The site on this bacterial uracil-DNA glycosylase-like domain-containing protein posed a mixed chemical problem. Acidic and basic side chains lay among aromatic rings and loops with exposed backbone, so a helical minibinder had to cover nonpolar surface without leaving polar groups unpaired. Every structure and effect described here was computed rather than measured.

Target sequence: MPEDFDTLAGHICACRVCQPCLSHPCRPVLQGSSAARIRIIGQAPGTRVQASGQPFTDPSGDRLRSWMGISKAQFYDPRLFAITPMGFCFPGLDAKGADLPPRRECAELWQDRVTAALPDVEMTLLVGLHAQRRYLALPSSASLTATVLRWREFFPHFVALPHPSWRNSGWLKRNPWFENEVLPALRLRIREILGPAL

Starting binder: NYKRILEFIAEIMRKNGFDDKFVRKIIRKYLRRISKGSSNSRSYLIRFVYYLQVMVRLYAKENGDSKKIKKLLKFLEKLLKALEKRRR

The 88-residue binder initially faced the target mainly with helix 3, assisted by helix 2. Each step altered the incumbent, the best design up to that point, and was compared with it. Residues numbered above 100 are the target's, and the rest are the binder's unless stated otherwise.

Step 1 combined Phe22Met, Tyr44Glu and Arg47Tyr. Phe22 had grazed the target's Pro2 and Tyr44 had grazed His157, while Arg47 had hydrogen-bonded to the Val121 backbone and packed against Glu122 and His157. Predicted binding was reduced, and the variant could not be placed reliably. Losing Arg47 was a plausible cause, although the three changes were not separated.

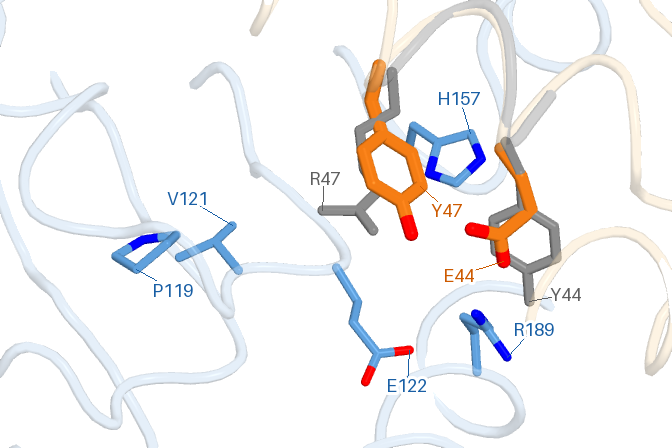
Arg47Tyr and Tyr44Glu laid onto the earlier pose near Val121, Glu122 and His157, with old side chains gray, new ones orange and target residues blue. Only one of the repeated predictions is pictured each time, with dashes for its possible hydrogen bonds; the discussion ignores those that don't recur across predictions.

Step 2 made the change Leu58Val in helix 3, where leucine had packed against Asp112 and Arg113. The variant was a better predicted binder and became the incumbent. Valine kept both contacts, so the shorter nonpolar side chain may simply have fitted more comfortably against this target helix.

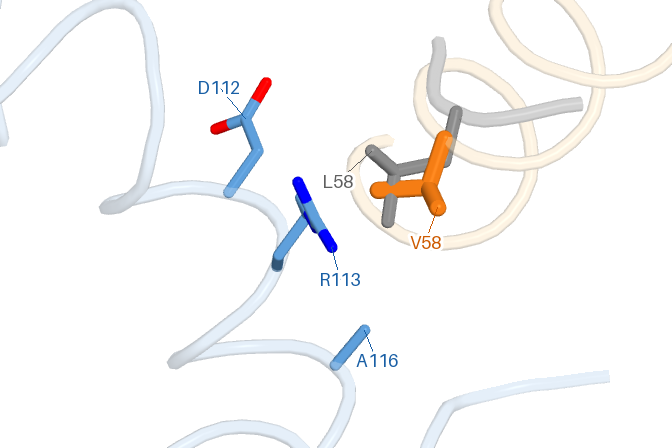
Leu58Val beside target Asp112, Arg113 and Ala116.

Step 3 introduced Asn40Glu, Tyr44Gln and Met55Ala. Asn40, in a loop, had no persistent contact, Tyr44 had brushed Glu122 and Arg189, and Met55 had rested on the target's Pro2. Predicted binding was essentially unchanged, and the incumbent stayed. Glu40 formed a salt bridge with Arg189 but approached the like-charged Glu192, Gln44 made no lasting contact, and Ala55 only skimmed the surface. These positions were either peripheral or had offsetting effects.

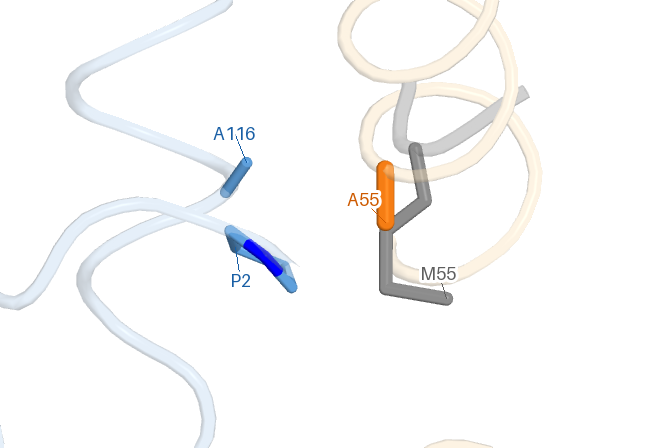
Met55Ala near target Pro2 and Ala116.

In step 4, Tyr51Pro replaced a helix 3 residue that had hydrogen-bonded to the Ala116 backbone and packed against Ala116 and Pro119. The change was predicted to destabilize the complex severely, and no dependable pose emerged. Proline cannot donate a hydrogen bond and probably also distorted the main binding helix.

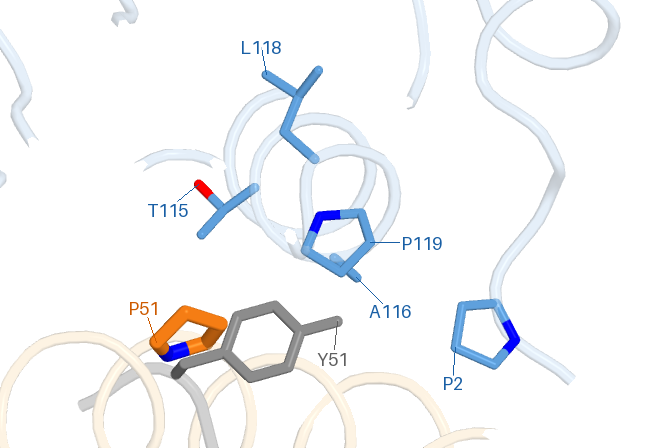
Tyr51Pro near target Thr115, Ala116 and Pro119.

Step 5 brought together Lys29Asn, Ser43Leu and Arg87Tyr. Lys29 had formed a salt bridge with Asp120, and Ser43 had lightly touched Pro156. Arg87 had packed on Phe154 and hydrogen-bonded to the backbone of Glu153 and Phe155. The set left predicted binding about the same and was not retained. Asn29 lost contact and Tyr87 merely grazed Phe155, whereas Leu43 packed on Pro156, which may have compensated.

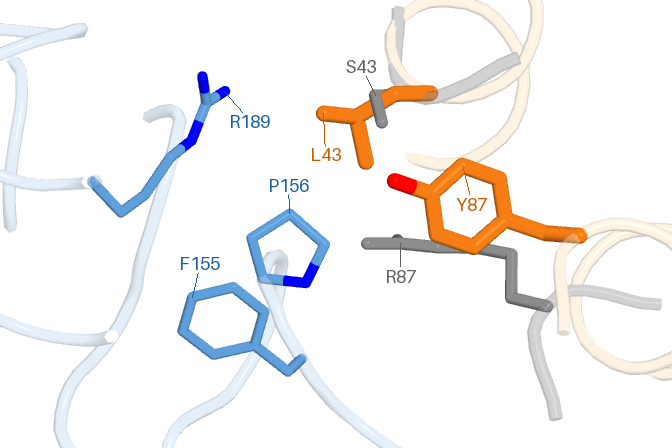
Arg87Tyr and Ser43Leu near target Phe155, Pro156 and Arg189, with the old binder laid onto the new pose.

Step 6 tested Arg33Phe in helix 2. The arginine had paired with Asp120 while lying near another positive residue, Arg37. The variant was a poorer predicted binder, with no well-defined placement. An aromatic ring probably suited this acidic edge of the site less than a cation did.

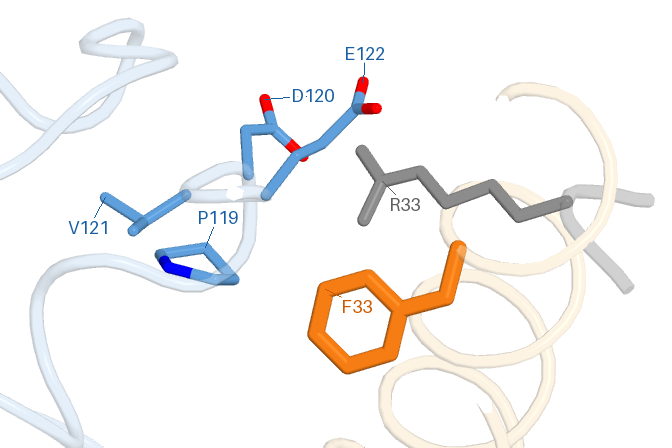
Arg33Phe laid onto the earlier pose near target Pro119, Asp120 and Glu122.

Step 7 applied Tyr51Gln to the tyrosine that had bonded to the Ala116 backbone and covered Ala116 and Pro119. Predicted binding improved, and the change was carried forward. Glutamine gave up that packing and hydrogen-bonded to the Thr115 backbone instead. A slim, flexible amide may have reached the exposed backbone with less crowding than the ring.

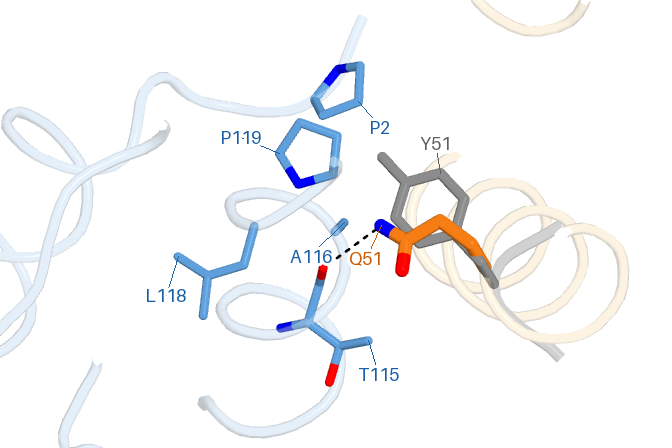
Tyr51Gln near target Thr115, Ala116, Leu118 and Pro119.

Step 8 introduced Glu84Phe in helix 4, where the glutamate had no consistent target contact. Predicted binding fell sharply. Phe84 packed against Leu136, Phe154 and Phe158, but the binder shifted. Val54 gained packing on Ala116 and Arg57 on Asp112, while Arg57 also neared the like-charged Arg134. Phe22 left the target's Met1 and Pro2, and the Lys29 salt bridge to Asp120 broke. Reaching the hydrophobic patch apparently cost more elsewhere than it returned in this background.

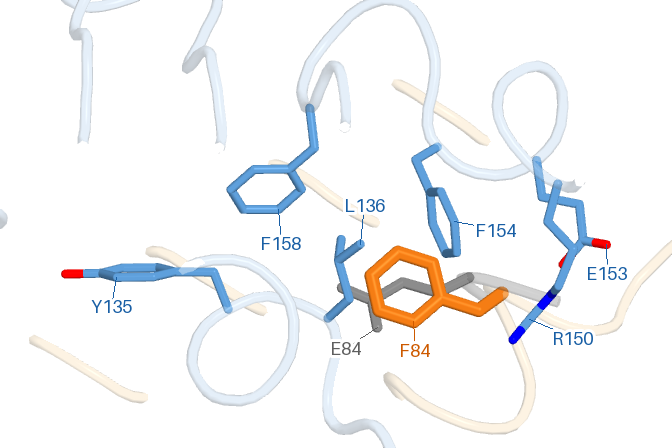
Glu84Phe near target Leu136, Phe154 and Phe158, with the old binder laid onto the new pose.

In step 9, Gln51Leu exchanged the amide bonded to the Thr115 backbone for a hydrocarbon of similar size. The result was a poorer predicted binder. Leucine packed on Pro119 but made no hydrogen bond. Together with the tyrosine and proline variants, this suggested that position 51 was better served by a flexible donor than by packing.

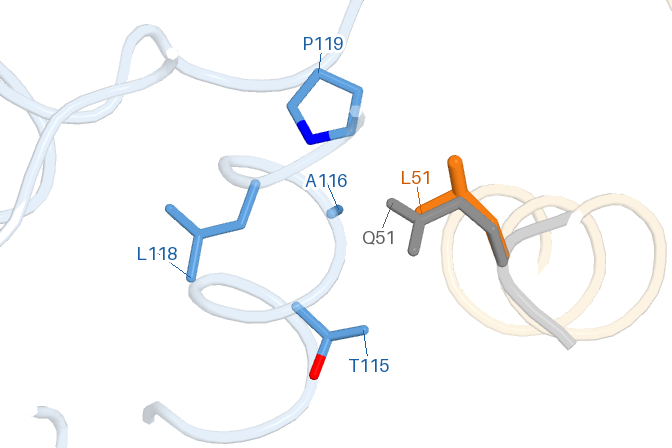
Gln51Leu near target Thr115, Leu118 and Pro119.

Step 10 examined Asn40Glu alone, at a loop position that had made no lasting contact. Predicted binding hardly moved, and the incumbent was kept. Glu40 only brushed Arg189 this time, and the salt bridge between Arg33 and Asp120 disappeared. A charge on this loop seemed to offer no dependable benefit.

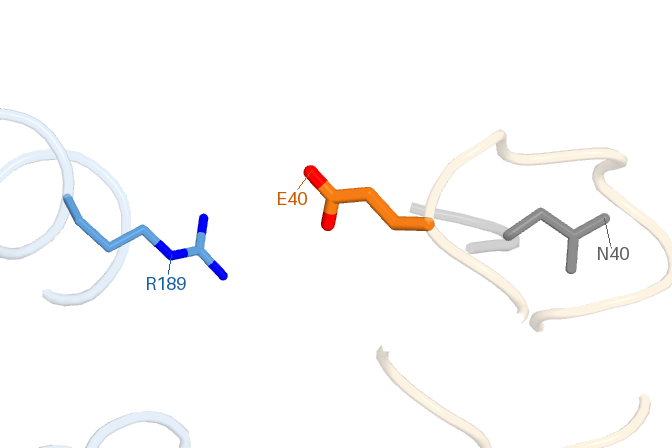
Asn40Glu near target Arg189.

Step 11 made the change Val54Ala, at a helix 3 residue packed against Asp112 and Thr115. It was predicted to destabilize the complex. Alanine retained both partners and Arg57 gained packing on Asp112, so the contacts did not explain the loss. The smaller side chain may have filled the space less well in this pose.

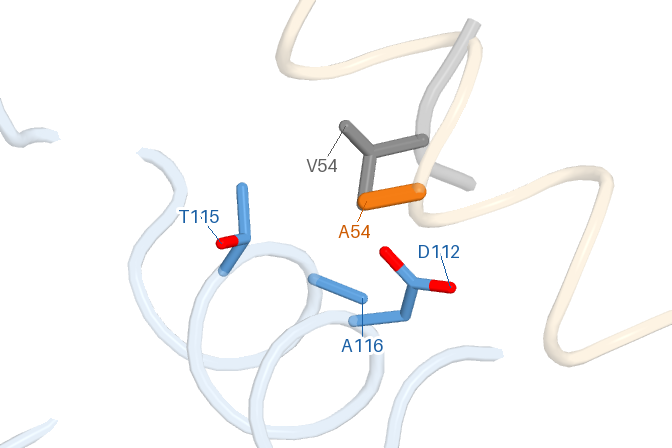
Val54Ala beside target Asp112, Thr115 and Ala116.

Step 12 tested Arg47Trp, replacing the side chain that had lain along Glu122 and His157 and bonded to the Val121 backbone. Predicted binding was greatly reduced, and the binder found no reliable position. As with the tyrosine in step 1, a rigid ring probably could not reproduce the reach and charge of arginine beside this acidic loop.

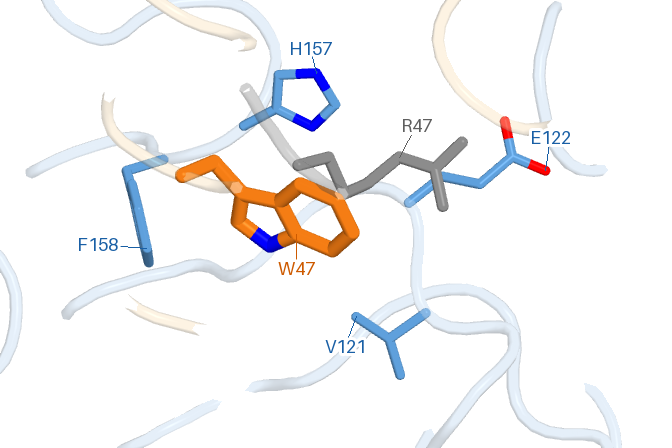
Arg47Trp near target Val121, Glu122 and His157.

Step 13 combined Ser43Lys, Tyr50Gln and Val58Arg. Ser43 had just reached Pro156, Tyr50 had packed on His157 and Phe158, and Val58 on Asp112 and Arg113. The variant was a far poorer predicted binder, and its pose was uncertain. Removing aromatic packing or placing a long cation beside Arg113 could each have contributed, but neither was tested alone.

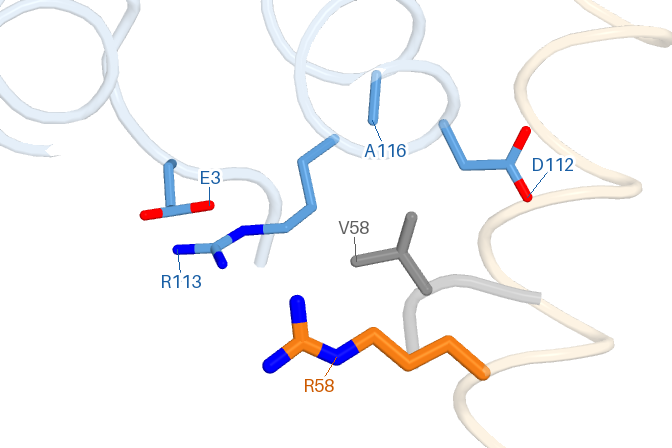
Val58Arg laid onto the earlier pose near target Asp112, Arg113 and Ala116.

In step 14, Val58Asn put an amide where valine had rested against Asp112 and Arg113. Strong destabilization of the complex was predicted, with no trustworthy pose. Although both target residues were charged, position 58 probably met the nonpolar parts of their side chains, where an amide would be costly to bury.

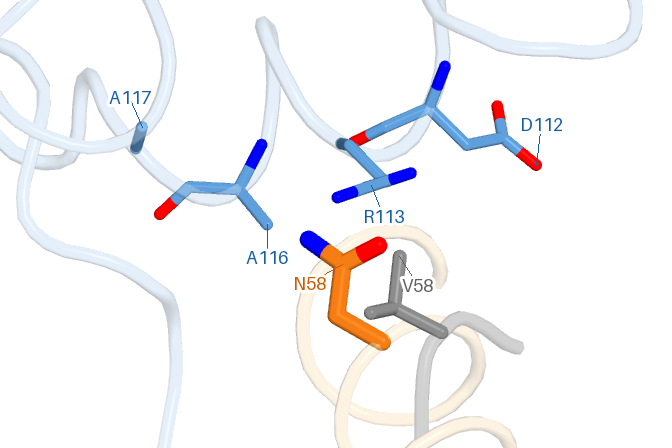
Val58Asn laid onto the earlier pose near target Asp112, Arg113 and Ala116.

Step 15 joined Ser43Tyr, Val54Ala and Glu84Phe. Ser43 had grazed Pro156, Val54 had packed on Asp112 and Thr115, and Glu84 had lacked a regular partner. Predicted binding improved, and all three changes passed into the incumbent. Tyr43 packed on Pro156 and His157 and hydrogen-bonded to Arg189 and the Glu122 backbone. Ala54 kept the valine's contacts, and Phe84 lay against Leu136, Phe154 and Phe158.

The binder shifted, adding hydrogen bonds from Arg42 to the Glu153 backbone and from Gln51 to the Leu118 backbone, as well as packing of Arg57 on Asp112. Phe22 left the target's Pro2, and Arg33 left Asp120. Val54Ala and Glu84Phe had each reduced predicted binding alone, so their effects appeared to depend on context. Tyr43 may have anchored a pose in which both fitted, but it was never tested singly and could not be given sole credit.

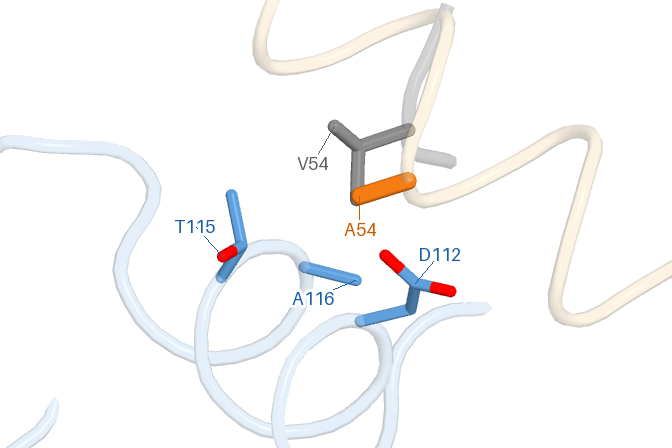
Val54Ala beside target Asp112, Thr115 and Ala116.

Step 16 introduced Tyr50Glu, Val58Ala and Glu77Asp. Tyr50 had packed on Tyr135 and Phe158, Val58 on Asp112 and Arg113, and Glu77 had skimmed Ala137. Predicted binding dropped steeply. Glu50 packed on Thr115 and Phe158 and hydrogen-bonded to His157 but lost Tyr135. Ala58 scarcely reached its partners, and Asp77 made no sustained contact. Thinner nonpolar packing at positions 50 and 58 likely outweighed the new bond and the easing of repulsion between Arg57 and Arg134.

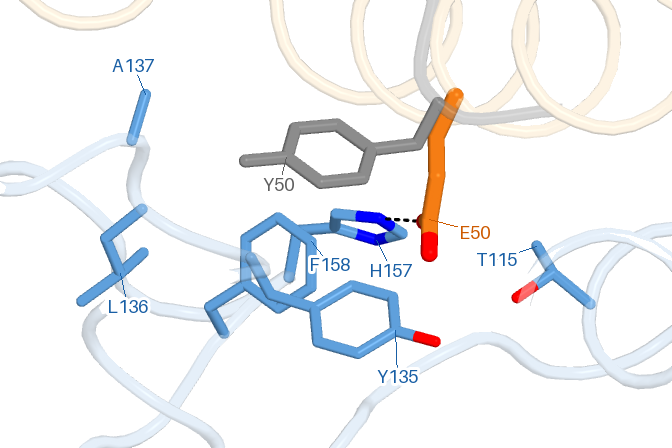
Tyr50Glu near target Thr115, Tyr135, His157 and Phe158.

Step 17 combined Arg57Gln, Lys61Glu and Glu77Arg. Arg57 had packed and formed a salt bridge with Asp112 while lying near Arg134, Lys61 had bonded to the Glu108 backbone, and Glu77 had brushed Ala137. The variant was a poorer predicted binder. Gln57 kept only the packing, Glu61 paired with Arg113 but approached Asp112, and Arg77 found no partner. Tyr43, Gln51 and Ala54 gained contacts, while Arg42, Arg47 and Gln51 lost others. Withdrawing positive charge from around Asp112 was a possible cause, though no change was isolated.

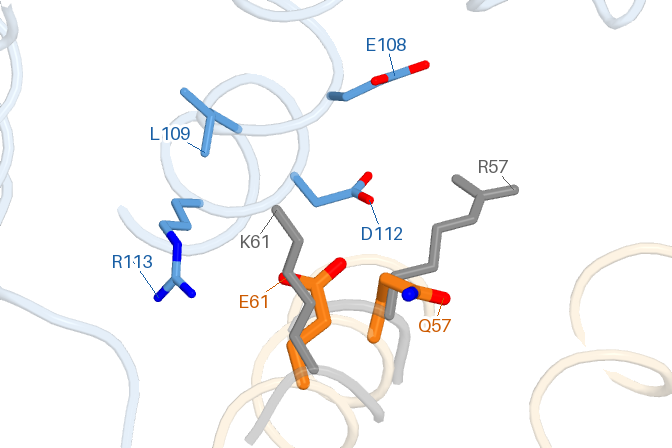
Lys61Glu and Arg57Gln near target Glu108, Asp112 and Arg113.

The best design overall came from step 15 and carried Ser43Tyr, Tyr51Gln, Val54Ala, Leu58Val and Glu84Phe. It was a far better predicted binder than the starting design, and its interface was modelled with confidence.

Final binder: NYKRILEFIAEIMRKNGFDDKFVRKIIRKYLRRISKGSSNSRYYLIRFVYQLQAMVRVYAKENGDSKKIKKLLKFLEKLLKALFKRRR

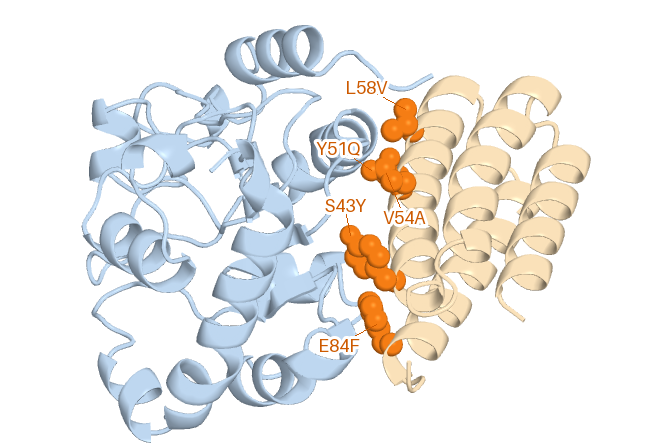
The whole final complex, with the target pale blue, the binder pale orange and side chains that differ from the start as orange spheres.

For this target, the predictions favored an interface carried by helix 3. Single changes supported arginine at position 47 and glutamine at 51, both flexible donors to exposed target backbone, and a compact nonpolar valine at 58 against Asp112 and Arg113. Combined changes gave less direct support for an aromatic residue at 50 against Tyr135 and Phe158, and for cations at 57 and 61 near Asp112 and Glu108. Tyr43, Ala54 and Phe84 were favored as a set, extending the interface to Arg189 and the hydrophobic patch around Phe154.

The predictions disfavored aromatic rings at 47, proline or leucine at 51, a polar residue at 58, and phenylalanine at 33 while that position faced Asp120. They also argued against adopting Ala54 or Phe84 alone, since a well-matched local contact appeared to help only when the whole pose accommodated it.